# Designing a Minibinder for an Imelysin-like Protein

A phenylalanine, one helical turn from a tyrosine, is the landmark of the site considered here. It belongs to an imelysin-like domain-containing protein from an Acidimicrobiia bacterium.

Target sequence: MTRRFIPIVIVLLVAAGCSGEAEDPTATYFEDAAVISTLYEASALTHFTDYRTALEGATAETGDRIFVEANQTLFAGLSDAFDTAVTGLSGLTPPDTAVSEHDAWVSAARALRDVFQDADGQLAQLTEAPAANTVVSGLPLADLQAAYRTACESVAALADGEPVATIACQPPGNGA

Starting binder, 63 residues: MKKLDEYLDEKKASELVKGLAGNMFIFSGNPDAKKAFKDDASLEERKKGLKKFFDYIDEAAKQ

Structure prediction before any mutation:
Amino acid sequence: MTRRFIPIVIVLLVAAGCSGEAEDPTATYFEDAAVISTLYEASALTHFTDYRTALEGATAETGDRIFVEANQTLFAGLSDAFDTAVTGLSGLTPPDTAVSEHDAWVSAARALRDVFQDADGQLAQLTEAPAANTVVSGLPLADLQAAYRTACESVAALADGEPVATIACQPPGNGA
Amino acid sequence: MKKLDEYLDEKKASELVKGLAGNMFIFSGNPDAKKAFKDDASLEERKKGLKKFFDYIDEAAKQ
Repeated sequence: MTRRFIPIVIVLLVAAGCSGEAEDPTATYFEDAAVISTLYEASALTHFTDYRTALEGATAETGDRIFVEANQTLFAGLSDAFDTAVTGLSGLTPPDTAVSEHDAWVSAARALRDVFQDADGQLAQLTEAPAANTVVSGLPLADLQAAYRTACESVAALADGEPVATIACQPPGNGA
Repeated sequence: MKKLDEYLDEKKASELVKGLAGNMFIFSGNPDAKKAFKDDASLEERKKGLKKFFDYIDEAAKQ
């Protein structure tokens, strides 16, 4: 009794920064997850916007350097965005019905963080566009992105009927 | 993208544009980036796909 373990509901709210005591821990989890996913989406969009702006500065004489630097900056930014998402999601306590889906989502976000961090590190050693393309083409991004989207959508499907914001699972720039 | 177009008229720049399109397609699932990523895509197809991808980004940023 002296440990003062606040109900799990209060611990869940710390990760989301919400102020009220949640009367429904399941709804609180999905609201917090939706906030984290939406903050990731906004961060990723900012990084892609900055990436476009950097590429607009390229000339025939600076193009190789700017493309390598813009990709490195993008990958560093996306790694940071996923690291923030991993930290936020790992701080949540999913309801029993969502534990497997939540764990898959955290794992997929971590894998994307790690691959972008590795790509950033590889690009830091390069100055030429063809070598940078070899790094990018060798990354398992299609499989990792598919795993992330599947895991994110599986959590979002479990939120059906909750009066909370929609979990954002679509990466920015998808016109489909 | 006019400066990028000037740069991308060079053959060695075409490989970077393919890599950019691949990165955008793989991460976003964007179908125009997918077309630009193909091994046999022309430089003009790659430029068009990247422009459409950035147009989608610009539209998203207007929220």

Every structure and binding outcome here is computed, not measured. Each mutant is compared with the parent sequence, meaning the best design so far. Mutations are always in the binder, which starts without a reliably placed binding mode.

## Y7->T, F27->L

With Y7->T in helix 1 and F27->L in helix 2, predicted affinity decreases. Both replace aromatic rings with smaller side chains. Neither this mutant nor the start docks convincingly, so contacts cannot explain the difference. The start remains the parent sequence.

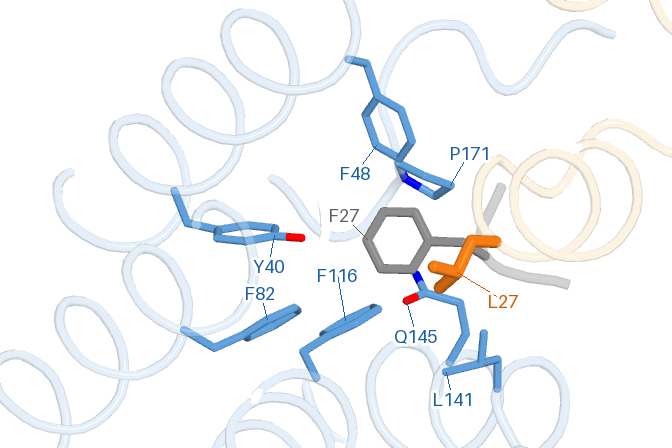
F27->L near target F48, F116 and L141, with the old side chain gray, the new one orange and target residues blue. Only one of the repeated predictions is pictured each time, with dashes for its possible hydrogen bonds; only those that persist from model to model count as bonds in the text.

## L20->F, N23->V, I26->M, S28->G

From what the model says, L20->F, N23->V and I26->M in helix 2, with S28->G in the following loop, likely enhance binding. A defined complex appears: binder F20 rests against target L55 and F67, and binder M26 grazes target F48. Binder V23 and G28 have no consistent partners. A more hydrophobic helix plausibly suits this nonpolar surface, though no single mutation can take the credit. All four enter the parent sequence.

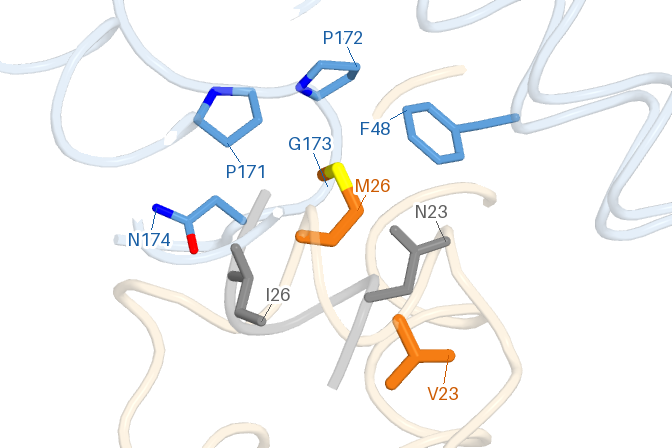
I26->M and N23->V near target F48, P172 and G173, with the old binder superimposed on the new pose.

## K2->E, V17->A, G22->V, F25->K

The mutant with K2->E in helix 1 and V17->A, G22->V and F25->K in helix 2 is predicted to gain a great deal of affinity. None of these positions previously had a lasting contact. Now binder V22 nestles against target V136 and S137 and binder A17 brushes target N133, while E2 and K25 stay unengaged.

The binder also repositions. Its K3 meets target T59, its L4 forms a backbone hydrogen bond with target A58, and its Y7 moves from target T59 to A60. Binder F53 and Y56 release target F48 and G173, respectively. Valine supplies nonpolar surface that glycine lacks, but the gain may owe as much to the new orientation. This mutant becomes the parent sequence.

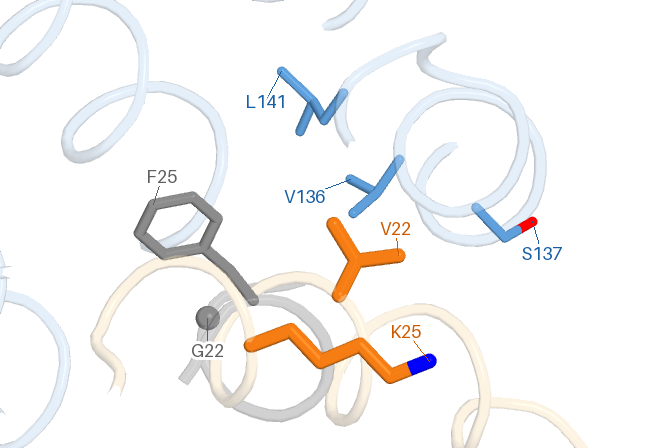
G22->V and F25->K with target V136, S137 and L141, the old binder overlaid on the new pose.

## Y7->D, V23->I, A60->F, Q63->M

In our computational screen, Y7->D, V23->I, A60->F in helix 4 and Q63->M at the tail weaken binding severely. No dependable complex remains. In the parent sequence, Y7 lies along target A60, G63 and D64 and hydrogen-bonds to D64, which an aspartate might instead repel. Binder V23 fits against target F48, Y51 and L74, and binder A60 against target L45, so larger residues may crowd both spots. We keep the parent sequence.

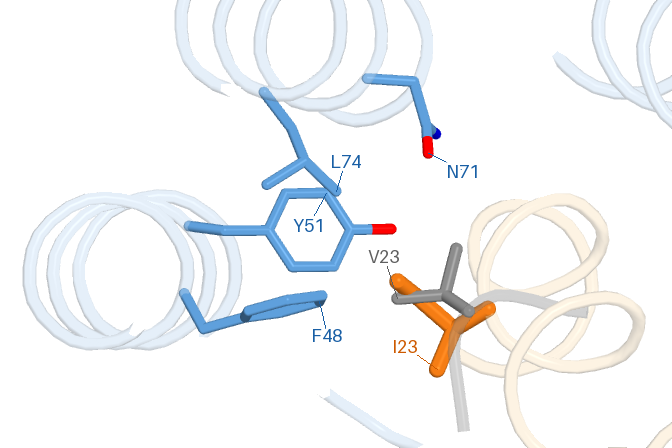
V23->I among target F48, Y51, N71 and L74.

## A17->L, G19->H, V22->L, F54->H

A17->L, G19->H, V22->L and F54->H are expected to lower affinity sharply. The mutant cannot be placed with confidence. Binder G19 hydrogen-bonds through its backbone to target N133, a close approach that may leave no room for histidine. Positions 17 and 22 also grow, while helix 4 loses the phenyl ring lying against target R52, L55 and E56. The mutant is discarded.

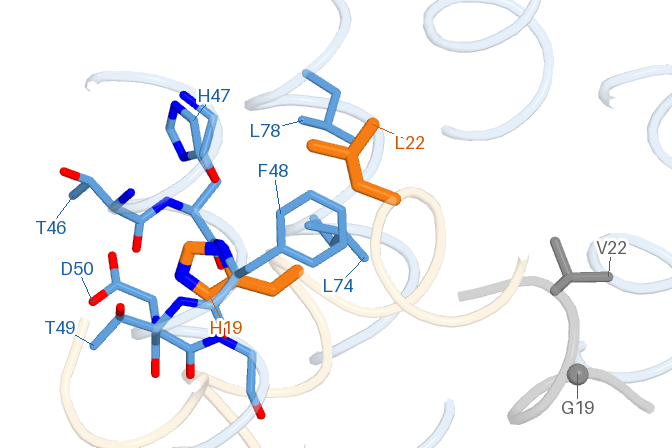
V22->L and G19->H, with the mutant superimposed on the earlier pose and target F48, Y51, L74 and L78 drawn.

## L4->I, I57->E

The L4->I, I57->E mutant shows much poorer predicted binding. Its docking becomes uncertain. Binder L4 normally touches target L55, and binder I57 covers target F48, T49 and R52. Glutamate could pair with that arginine, but a charge against the phenylalanine is probably costly. Neither mutation is kept.

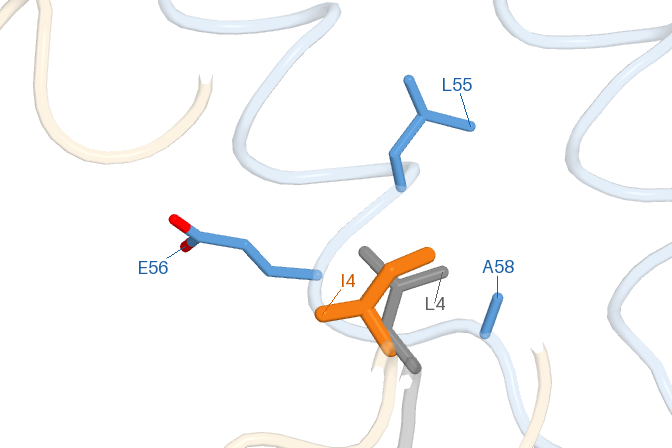
L4->I beside target L55, E56 and A58.

## A17->L, F27->D

With A17->L and F27->D, computed affinity falls steeply. A complex survives, so we can inspect the changes. Binder F27 had contacted target L45, F48, P172 and G173, with a backbone hydrogen bond to G173; aspartate reaches only target N174. Binder position 17 now skims target F67 instead of N133.

Binder F20, V22 and V23 pick up target Y51, L141 and F75, respectively. However, the binder loses its hydrogen bond from L4 to target A58, its salt bridge from K12 to target D64, and its V22 contact with target V136. The new packing apparently cannot compensate, and the parent sequence stands.

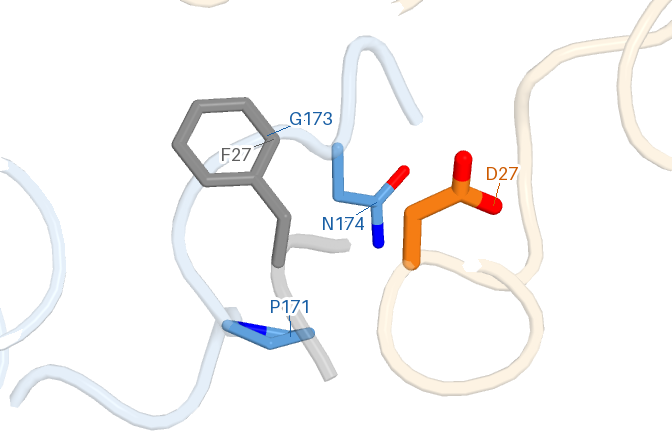
F27->D near target P171, G173 and N174, with the old binder overlaid on the new pose.

## Y7->F, M26->R, F27->R, A61->P

According to the model, Y7->F, M26->R, F27->R and A61->P likely diminish binding greatly. No clear binding mode emerges. In the parent sequence, M26 occupies a largely hydrophobic pocket of target F48, F75, L78, F116, L141 and Q145. Arginines here and at position 27 would put charge against nonpolar surfaces. Binder position 7 also loses its hydroxyl, and proline may disturb the end of helix 4. Nothing carries forward.

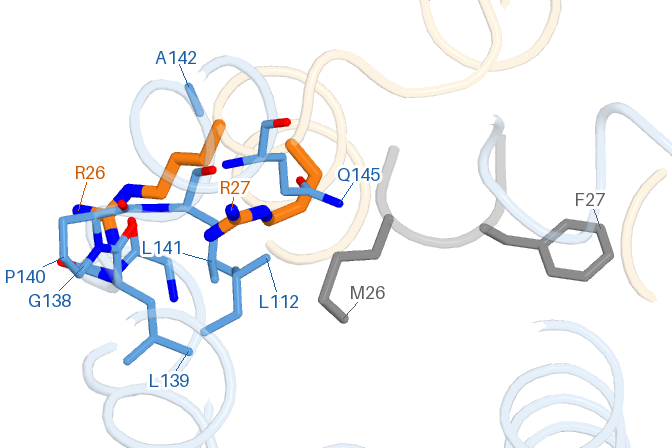
M26->R and F27->R near target L112, L141 and Q145, with the mutant placed on the earlier pose.

## L16->M, F27->L, F54->S, A60->V

The L16->M, F27->L, F54->S, A60->V mutant is predicted to lose much of its affinity. It lacks a trustworthy pose. Binder L16 ordinarily sits against target F67, A129 and N133, where methionine changes the fit. Removing the rings at binder positions 27 and 54 probably also strips packing from two separate patches. The parent sequence is retained.

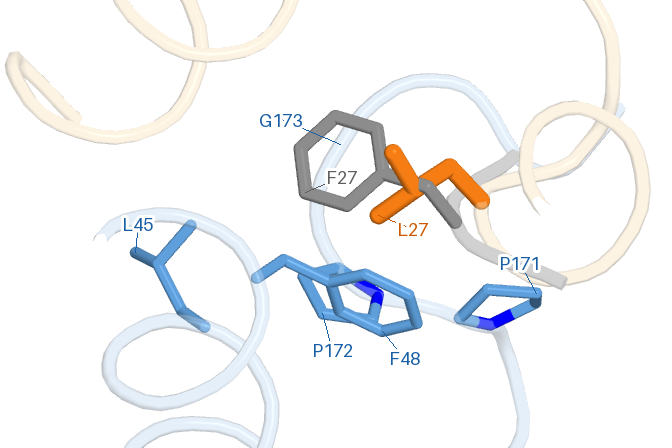
F27->L beside target L45, F48, P172 and G173.

## L4->N, L16->E, M26->R, F27->L

Our calculations predict that L4->N, L16->E, M26->R and F27->L weaken binding drastically. The model settles on no arrangement. Polar or charged groups replace the binder side chains facing target L55, F67 and the pocket beside F48, and burying them would likely cost hydration with little return. We set this mutant aside.

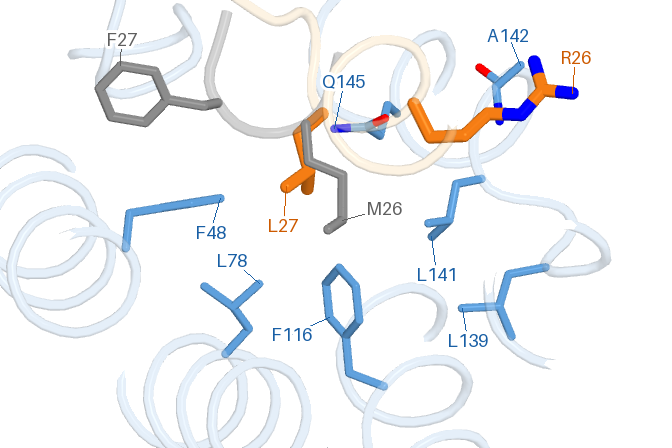
M26->R and F27->L near target F48, L78, F116 and L141, with the mutant overlaid on the earlier pose.

## L4->I, L16->M, G19->A, D58->T

L4->I, L16->M, G19->A and D58->T are expected to reduce affinity substantially. The complex persists, and binder I4 preserves leucine's contacts. Binder M16 keeps target F67 but loses A129 and N133. Binder A19 touches target V136 without glycine's hydrogen bond to N133. In helix 4, T58 offers target R52 a hydrogen bond in place of a salt bridge.

Binder V22 gains target L141, but binder M26 leaves target F75. Target D64 loses both its salt bridge to binder K12 and its backbone hydrogen bond with binder Y7. Modest substitutions thus seem to loosen the interface widely. The parent sequence stays.

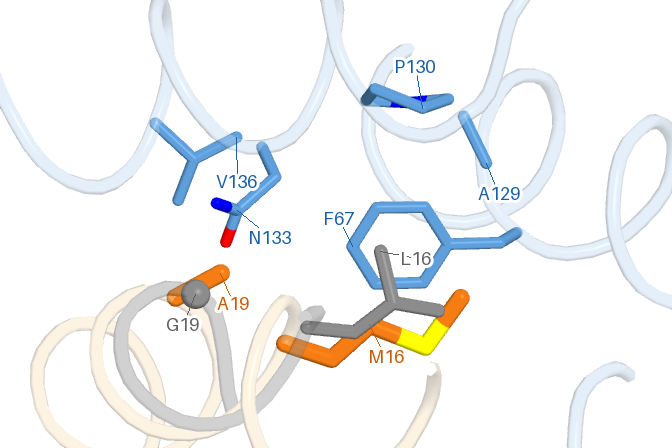
L16->M and G19->A facing target F67, A129, N133 and V136.

## A17->V, K18->R, V23->Y, F54->Y

The A17->V, K18->R, V23->Y, F54->Y mutant shows far poorer modelled binding. Its placement is unreliable. Binder A17 and K18 only skirt the target around N133, whereas binder V23 sits against target F48, Y51 and L74. Overfilling that space with tyrosine is one possible cause, though all four residues grow. None is adopted.

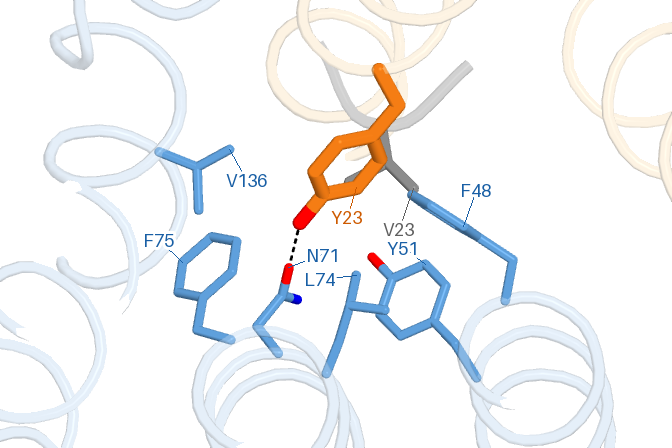
V23->Y among target F48, Y51, L74 and F75.

## L16->S, K18->R, M26->F, F27->N

With L16->S, K18->R, M26->F and F27->N, predicted affinity drops markedly. No credible complex forms. Small polar residues at binder positions 16 and 27 give up hydrophobic surface against target F67 and F48. Phenylalanine at 26 stays nonpolar, but may not follow the pocket as flexible methionine does. The parent sequence is unchanged.

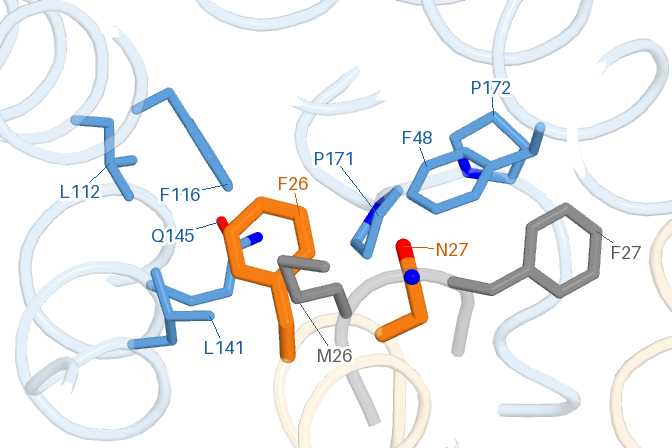
M26->F and F27->N near target F48, F116, L141 and P172.

## L4->F, G19->R, V23->L, I57->T

The model suggests that L4->F, G19->R, V23->L and I57->T greatly diminish binding. The binder has no well-defined position. As with histidine and alanine, a side chain at binder position 19 accompanies a loss, consistent with tight spacing near target N133. Binder positions 4 and 23 also grow, and threonine at 57 offers target F48 less nonpolar surface. This mutant is dropped.

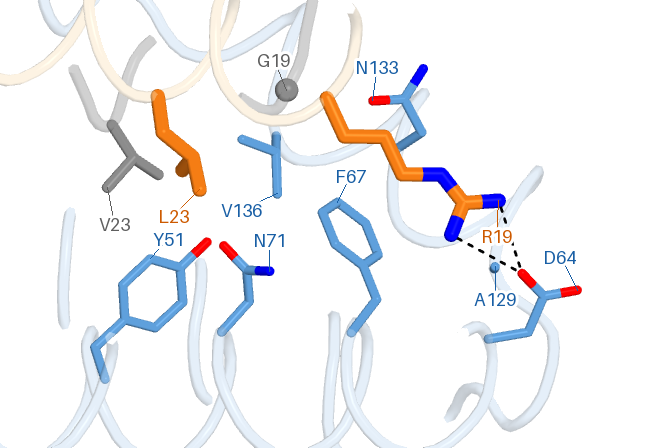
V23->L and G19->R with target Y51, F67, N133 and V136.

## Y7->M, E15->V, L16->V, G28->E

The Y7->M, E15->V, L16->V, G28->E mutant is predicted to lose considerable affinity. Its pose is unresolved. Methionine lacks tyrosine's ring and hydroxyl near target D64. Consecutive valines may destabilize helix 2 where the backbone of binder E15 bonds to target N133, and glutamate may crowd the binder loop passing target P171, G173 and N174. We continue with the parent sequence.

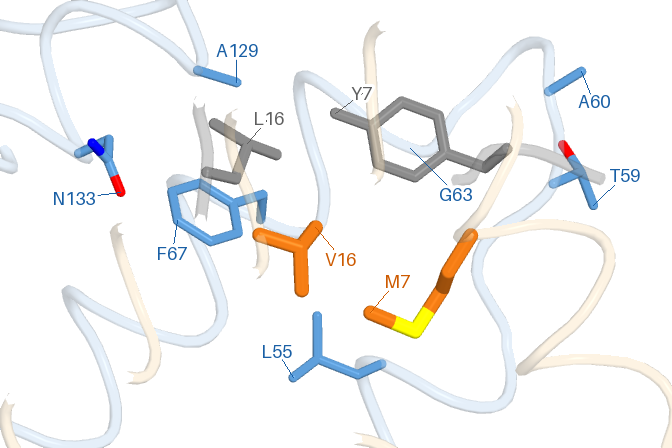
Y7->M and L16->V near target A60, G63, F67 and N133, with the mutant superimposed on the earlier pose.

## M24->A, K34->L

In the computational screen, M24->A in helix 2 and K34->L in helix 3 strengthen binding. Neither position holds a persistent target contact before or after, so the interface offers no direct explanation. An effect on the binder's own fold is possible. Both mutations are kept.

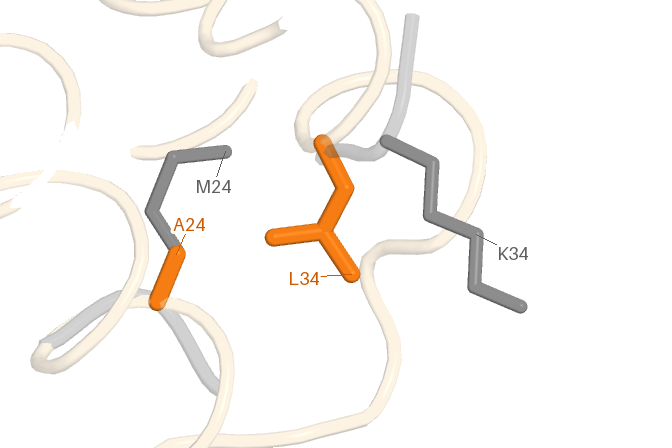
M24->A and K34->L, with no target residue near enough to draw.

## What the target wants

The M24->A, K34->L mutant is the best design overall, with a confidently modelled interface and far better predicted binding than the start.

Final binder: MEKLDEYLDEKKASELAKGFAVVAKMFGGNPDALKAFKDDASLEERKKGLKKFFDYIDEAAKQ

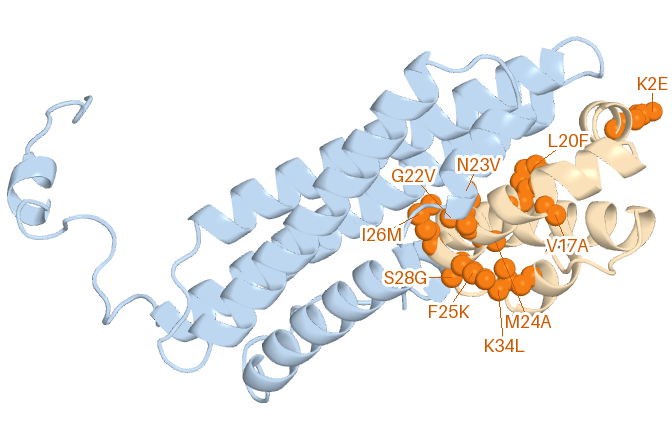
The final complex, with the target pale blue, the binder pale orange and side chains that differ from the start as orange spheres.

The predictions favor hydrophobic coverage of target F48 by binder V23, M26, F27 and I57: a compact residue at 23, a flexible one in the pocket at 26, an aromatic ring at 27 and an aliphatic chain at 57. Binder L16 and F20 extend the nonpolar face over target F67, V22 covers target V136, and L4 and F54 meet target L55.

They also favor polar anchors around this core: binder Y7 and K12 for target D64, binder D58 for target R52, and glycine at 19 for a close backbone approach to target N133.

They disfavor charge at binder positions 16, 26, 27 and 57, extra bulk at 17, 19, 22 and 23, and removal of the rings at 7 and 27. Because every mutant combines several changes, these preferences remain inferences about individual positions.